# A nanobody against a bacterial DsrE/DsrF-like family protein

The target, a DsrE/DsrF-like family protein: MNDARTVILHASQNPHDVTRAVNSARHLHAAHPELDVRVIVNGSALDGLLASGAPSAPDGVRVQACAVGLGKRGADADALPRGVETVPGAITTIVEAELAGAVYVRI

The starting nanobody, numbered sequentially rather than by an antibody scheme: QLQLVESGGGLVQAGGSLRLSCTASGSTDVMGWFRQGPGKEREFVAVINDSGGFIYYVDSVKGRFTISRDNAKNTLYLQMNSLKSEDTAVYYCAAVDEDSENEFDYWGKGTRVTVSS

The predicted pose of the binder on its target:
């Protein structure tokens, strides 16, 4: 029985949600280092990754930005903070992860 | 509804090259390529925005594949070099609706690429 493997923390509504999600992810990883902790960012929260002072991806945490949303904003992939990855579409990524057993938390 | 038609698939030897095309029936925003190998889930390959200023590739194709587009022709391209057997798949063109910001909304029927050893 696989109890918990992937946890998604989803930041989508406000730029500030990214900081809150990354902070929560850091704490969650420290408390449960066996979890695959993913912060997934889309929508207006993407502006929080593109802003000055945006958080980098903590060690042991995956921070993943929606390529569709980045493309619509004309963002350069090099504008992302250190360690931030891209996923093709946030909603599809979340749904696929949940169908594979991920725990979902909306930030 | 936007129509996407892929072409350019075929059989090619490992180490070879192939260029895929996708013609859209109208103007498009963000476009991308996906692929589905035998017995596998469909996976992301590459994405490009309308201006070409944003491009992103899955790690397994970086340095080997080049996505590009010609907006005057409503055509998306994938130049595939240094092909490997693991690149064998049906390749799908996808596009994001002008009013969408989260998903690829339109999909072609795919073109098959087979890379022989």
């Amino acid at each position: 029985m696989n109890d918990a493997r992937t946890v998604i923390l989803h930041a989508s509504q406000n730029p500030h949600d990214v900081t809150r999600a990354v902070n929560s992810a850091r704490h969650l990883h420290a408390a449960h280092p066996e979890l695959d902790v993913r912060v997934i960012v889309n929508g207006s929260a993407l502006d929080g990754l593109l802003a000055s002072g945006a958080p980098s991806a903590p060690d042991g945490v995956r921070v993943q930005a929606c390529a569709v949303g980045l493309g619509k904003r004309g963002a350069d992939a090099d504008a992302l903070p250190r360690g931030v990855e891209t996923v093709p579409g946030a909603i599809t990524t979340i749904v696929e992860a949940e169908l594979a057993g991920a725990v979902y938390v909306r930030i | 509804q936007l129509q996407l038609v892929e072409s350019g698939g075929g059989l090619v030897q490992a180490g070879g090259s192939l260029r895929l095309s996708c013609t859209a029936s109208g103007s498009t925003d963000v476009m991308g390529w996906f692929r589905q190998g035998p017995g596998k889930e469909r996976e992301f390959v590459a994405v490009i925005n309308d201006s070409g200023g944003f491009i992103y590739y899955v790690d397994s194709v970086k340095g080997r594949f080049t996505i590009s587009r010609d907006n005057a022709k409503n055509t998306l391209y994938l130049q595939m070099n240094s092909l490997k057997s693991e690149d064998t798949a049906v390749y799908y063109c996808a596009a994001v609706d002008e009013d969408s910001e989260n998903e690829f909304d339109y999909w072609g029927k795919g073109t098959r690429v087979t890379v022989s050893s």

All structures and effects on binding described here are computed predictions, not laboratory measurements.

## The CDR3 loop and its neighbours at the interface

Step 1 makes the swaps E103V/F104V in the binder's third binding loop, CDR3, and ranks worse than the starting design. Binder E103 hydrogen-bonds to target T92 and to the backbone of I91 and T92, while binder F104 rests against target V68 and P88. Valine's side chain can neither make those bonds nor reach as far as phenylalanine. Either loss could matter, but the variant is not placed reliably enough to tell.

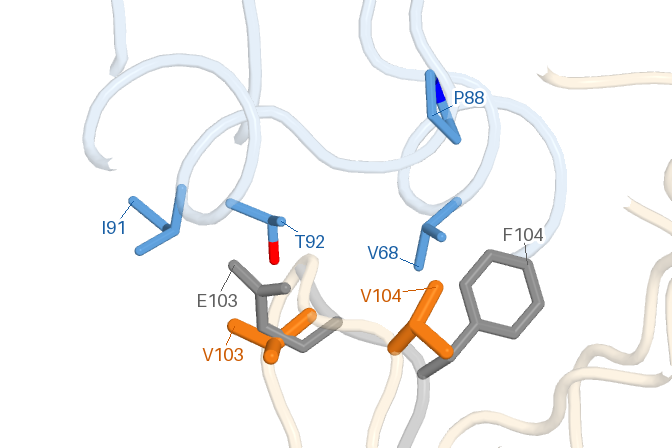
E103V/F104V beside target V68, P88, I91 and T92, with old side chains in gray, new ones in orange and target residues in blue. Throughout, dashed lines are the polar contacts of just the one model drawn; the text goes by what most predictions agree on, which may be fewer bonds.

Step 2, F54W/S100Q/E103H, comes out behind in the prediction. Binder F54 lies across target A67, L70, G71, A75 and A77, a largely nonpolar patch where tryptophan may be too bulky. Histidine may also fail to reproduce E103's hydrogen bonds, whereas S100 bonds to target K72 through its backbone, which glutamine shares. The new pose is uncertain, so these remain guesses.

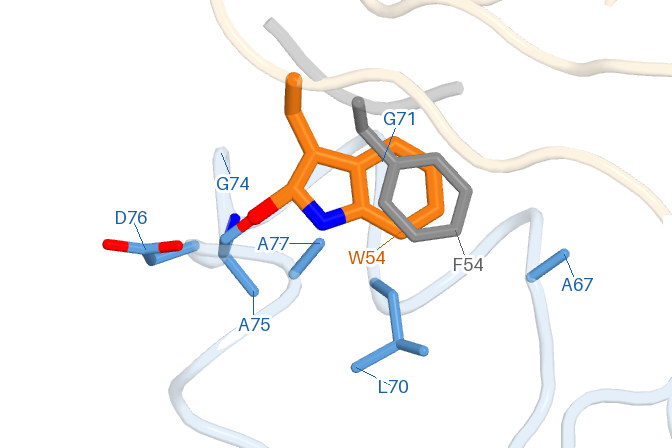
F54W among target A67, L70, G71 and G74 through A77.

Step 3 tries Y56N/V96Y/F104K, which ranks far worse. In the starting design, binder Y56 leans on target T86 and bonds to its backbone, and binder V96 and F104 both touch target V68. No dependable pose emerges for the variant, but a bulky tyrosine and a charged lysine are plausibly poor company for that hydrophobic residue.

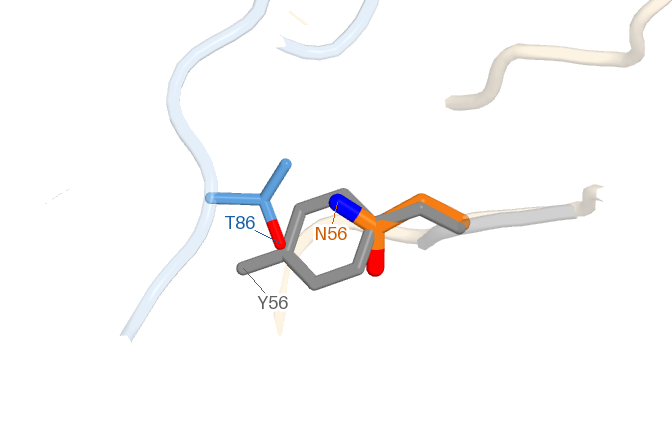
Y56N near target T86, with the variant laid onto the earlier design's pose.

In step 4, V96F/E101K is predicted to be strongly deleterious. Phenylalanine may crowd target V68 where the compact V96 fits. Binder E101 only grazes the target, but its neighbours there include K72 and R73, so a lysine could be repelled. The model cannot settle on a placement, and the two effects cannot be separated.

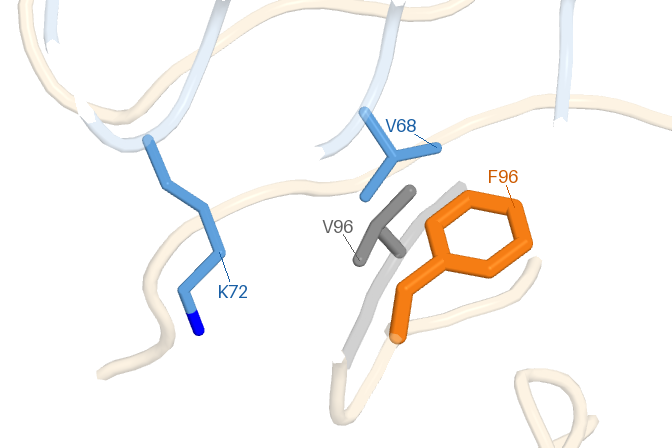
V96F next to target V68 and K72.

## The CDR2 side and target T86

Step 5 introduces G53S/Y56D and ranks better than the starting design. Binder D56 hydrogen-bonds to target T86 itself, replacing the tyrosine's packing and its bond to the T86 backbone. S53, like the glycine before it, only skims the target loop around A75. Further away, binder V96 gains contact with target K72, and binder E101 forms a backbone-to-backbone hydrogen bond with target G69, suggesting that the nanobody settles a little differently. This design becomes the current lead, and both swaps carry forward.

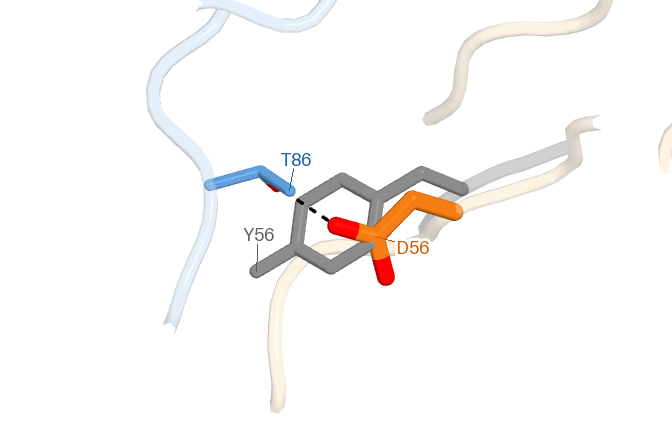
Y56D alongside target T86.

## Around target K72 and I91

Step 6, D29W/E98W, falls far behind the current lead in the prediction. Binder D29 forms a salt bridge with target K72, and the backbone of binder E98 hydrogen-bonds to the same lysine. The swaps remove two negative charges near this positive residue and add two large rings. Lost attraction and crowding are both reasonable explanations, though there is no trustworthy pose to check them against.

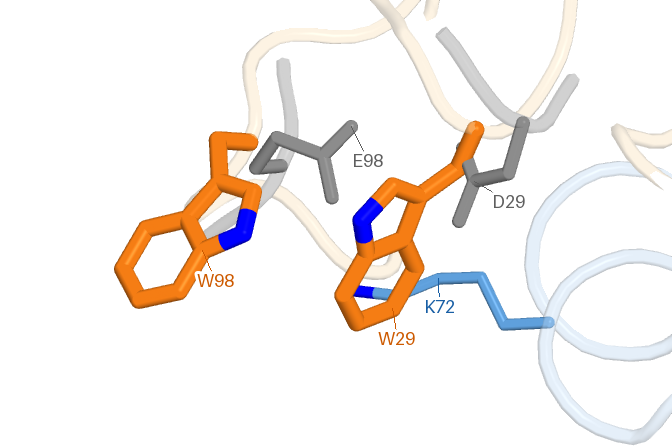
D29W/E98W around target K72.

With D99Y/E103W, step 7 ranks worse. Binder position 99 hardly reaches target K72 as either residue. W103 still lies against target I91, but gives up the glutamate's hydrogen bonds and its packing on T92. The backbone bond between binder E101 and target G69 also disappears, so the swaps may disturb how the loop sits.

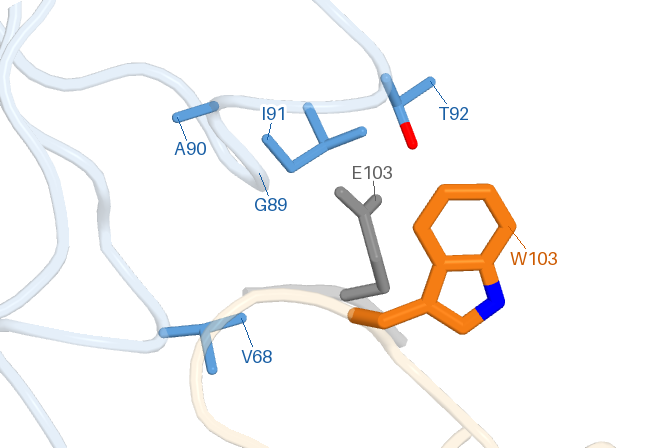
E103W with target V68 and G89 through T92.

## The target helix from A67 to R73 and its flanks

Step 8 combines S53A/F54L/D97E and is predicted to be harmful. Binder L54 retains only target L70 from the broad patch that phenylalanine covers, and binder N49 loses its hydrogen bond to the backbone of target G71. There are gains too: A53 touches target D76 and makes a backbone bond with A77, and binder V47 meets target A67. E97 preserves the backbone bond to target K72. A likely reading is that the new contacts do not repay the losses at positions 49 and 54.

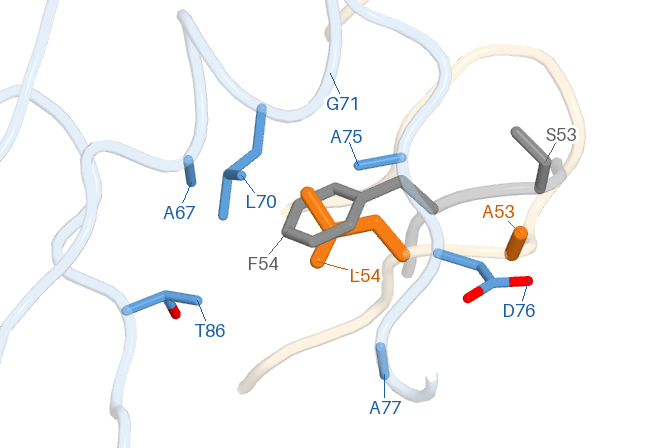
F54L and S53A with target A67, L70, G71, A75 through A77 and T86.

Step 9, S53T/V96W/E98W, ranks far worse. In the current lead, S53 is peripheral, V96 fits against target V68 and K72, and E98 offers its backbone to that lysine. The variant's contacts cannot be read with confidence. Still, tyrosine, phenylalanine and tryptophan at binder position 96 have now each accompanied a large drop, which suggests limited room, although none is tested alone.

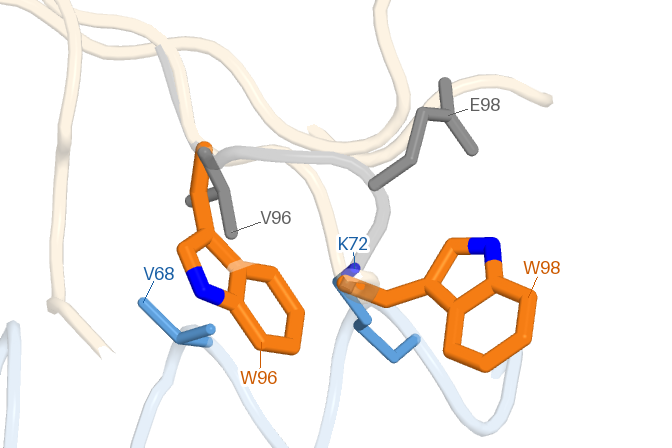
V96W/E98W by target V68 and K72, with the variant laid onto the earlier design's pose.

For step 10, S100W/E103Q/F104M is predicted to be very harmful. Tryptophan adds bulk where the binder's backbone meets target K72, glutamine removes the charge beside target I91 and T92, and flexible methionine replaces the ring on target V68 and P88. The resulting complex is too uncertain to show which change matters most.

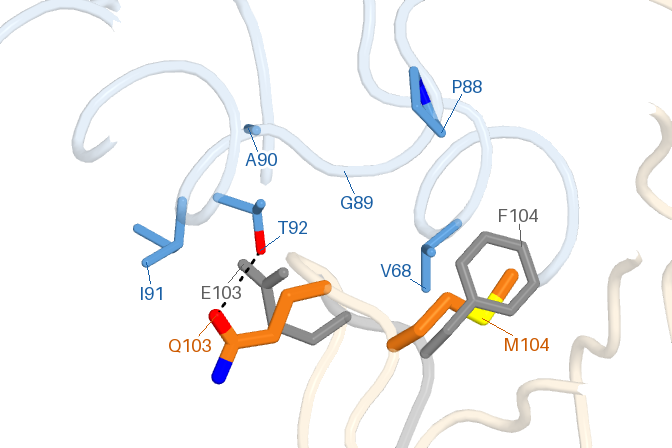
E103Q/F104M facing target V68 and P88 through T92.

Step 11 makes S53N/D56Y and comes out behind in the prediction. Binder N53 gains a hydrogen bond to the backbone of target G74, while Y56 rests on target T86 without the aspartate's hydrogen bond. The contacts gained in step 5, binder V96 with target K72 and binder E101 with target G69, both vanish. This points to D56 as a support for that arrangement, but position 53 changes in both steps, so the case is unproven.

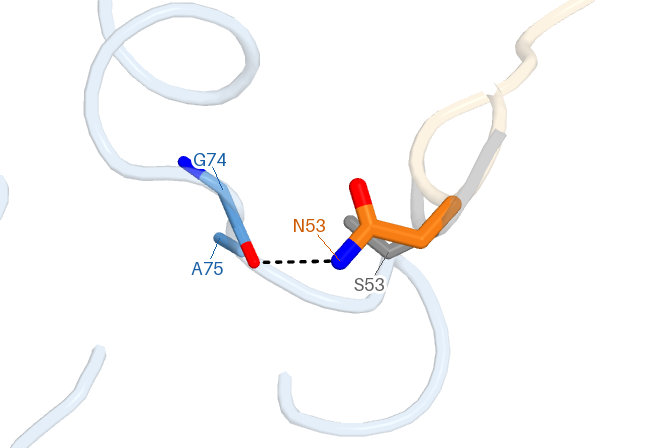
S53N beside target G74 and A75.

Step 12, N49D/D97K, is predicted to be deleterious. Binder D49 still touches target G71 but no longer bonds to its backbone, perhaps because aspartate lacks asparagine's hydrogen-bond donor. K97 loses the backbone bond to target K72 and brings a like charge near it. The effects spread: binder V96 loses its packing on K72, and binder E103 loses its bonds to the backbone of target I91 and T92.

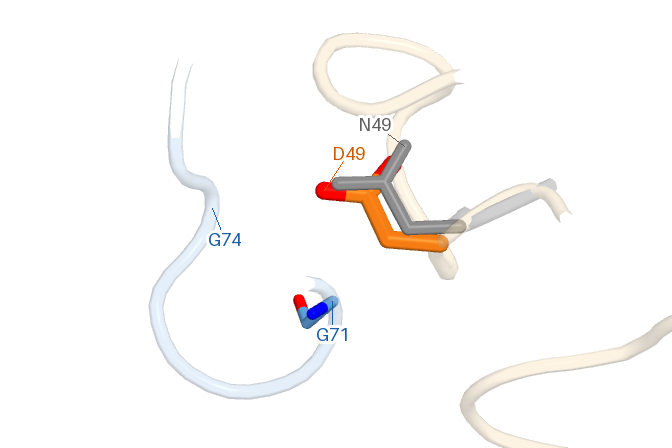
N49D near target G71 and G74.

## CDR3 against target I91, V68 and R73

In step 13, S100D/E103F comes out ahead in the prediction. Binder D100 keeps the backbone bond to target K72 and adds a negative charge that may complement it. F103 lies on target I91 and gives up the glutamate's hydrogen bonds, so those bonds appear dispensable here. Tryptophan also touches I91 in step 7, with a different companion swap and the opposite outcome, so the contacts alone do not explain the gain. Both swaps join the current lead.

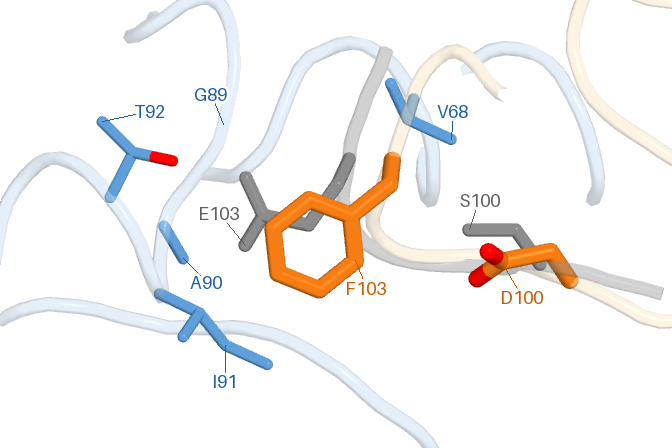
E103F and S100D, shown with target V68 and G89 through T92.

Step 14 tests E101Y/F104V, which ranks far worse. In the current lead, binder E101 has a salt bridge to target R73 as well as its backbone bond to G69, and F104 covers target V68. Tyrosine cannot form that salt bridge, and valine offers less nonpolar surface. No reliable pose is available, but the result echoes steps 1 and 4, where these residues are also replaced.

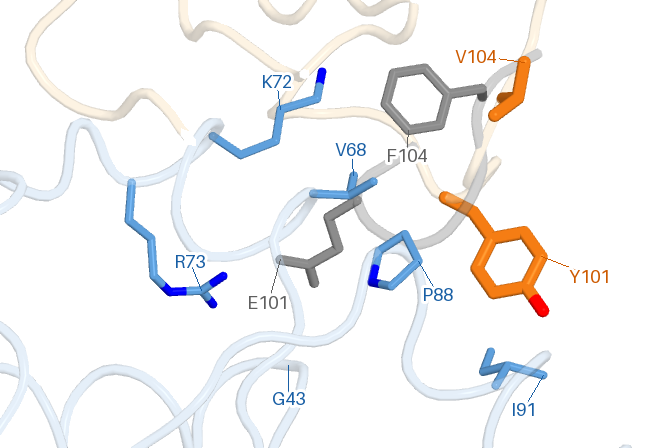
E101Y/F104V near target V68, K72, R73, P88 and I91, with the variant laid onto the earlier design's pose.

## The surfaces around target A67 and N42

Step 15, F54G/D56S/V96I, is predicted to be strongly deleterious. Glycine removes the binder ring that covers target A67, L70, G71 and A75. Serine may be too short to reach target T86, and isoleucine enlarges the side chain against target V68 and K72. Losing the ring is a natural suspect, given step 8, but the variant's placement is unresolved and any of the swaps may contribute.

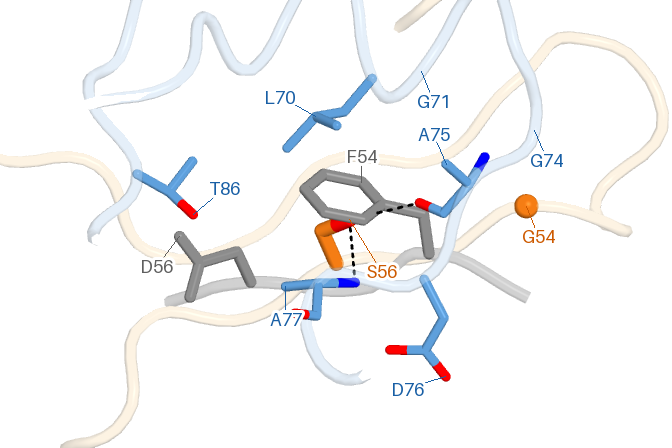
F54G/D56S with target L70, G71, G74 through A77 and T86.

Step 16 makes V47I/D99S/N102D and ranks better. Where binder V47 only brushes target A67, the longer isoleucine packs against both A67 and V68, plausibly filling a small nonpolar gap. D102 keeps the asparagine's hydrogen bond to target N42 and its contact with I91, while S99 remains at the fringe of target K72. The added packing is the most visible change, though it is not tested separately. All three swaps are kept.

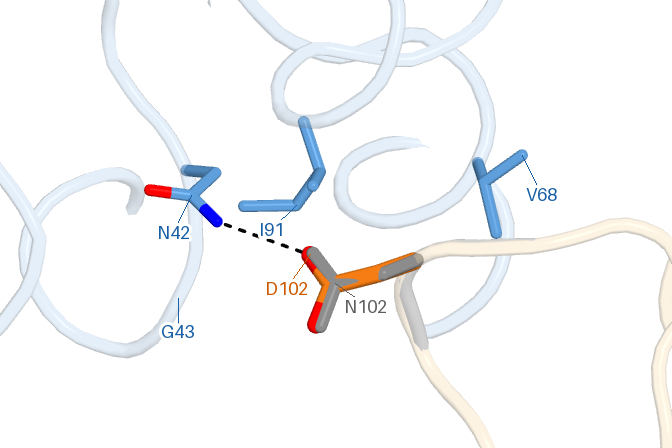
N102D beside target N42, G43, V68 and I91.

## The interface as a whole

The design from step 16 is the best overall. It carries V47I/G53S/Y56D/D99S/S100D/N102D/E103F, ranks far better than the starting design, and has a confidently predicted interface.

Its sequence is: QLQLVESGGGLVQAGGSLRLSCTASGSTDVMGWFRQGPGKEREFVAIINDSGSFIDYVDSVKGRFTISRDNAKNTLYLQMNSLKSEDTAVYYCAAVDESDEDFFDYWGKGTRVTVSS

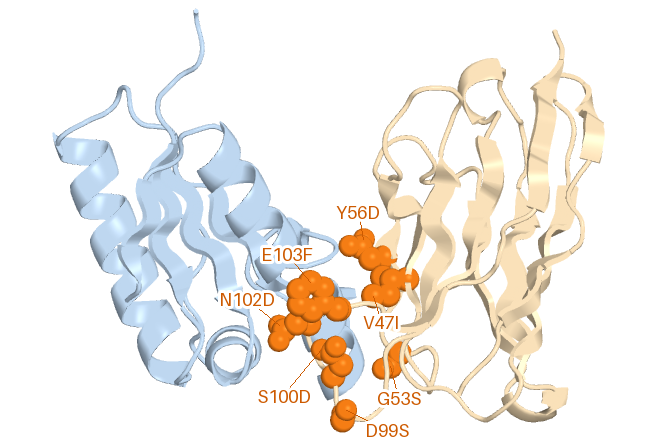
The whole final complex, with the target in pale blue, the binder in pale orange and side chains that differ from the start as orange spheres.

The predictions favor a binder that meets target K72 and R73 with acidic side chains and backbone oxygens. Binder D29 and E101 supply the respective salt bridges, and the backbone at binder positions 97, 98 and 100 hydrogen-bonds to K72.

They also favor closely fitted nonpolar packing. That means phenylalanine at binder position 54 over target A67, L70, G71, A75 and A77, with binder I47, a compact V96 and F104 around target V68. Binder F44 rests on target P88, and phenylalanine at position 103, introduced together with D100, suits target I91.

Polar contacts complete the predicted fit: asparagine at binder position 49 for the backbone of target G71, aspartate at 56 for target T86, and aspartate or asparagine at 102 for target N42. Binder S53 ends up bonded to the backbone of target G74, while position 99 makes little contact.

The predictions disfavor designs with aromatic residues at binder position 96, tryptophan at 29, 98 or 100, lysine at 97 or 101, or replacements for F54 or F104. Because every step changes several residues, these preferences are inferred from combinations, and they are firmest where different swaps at one position point the same way.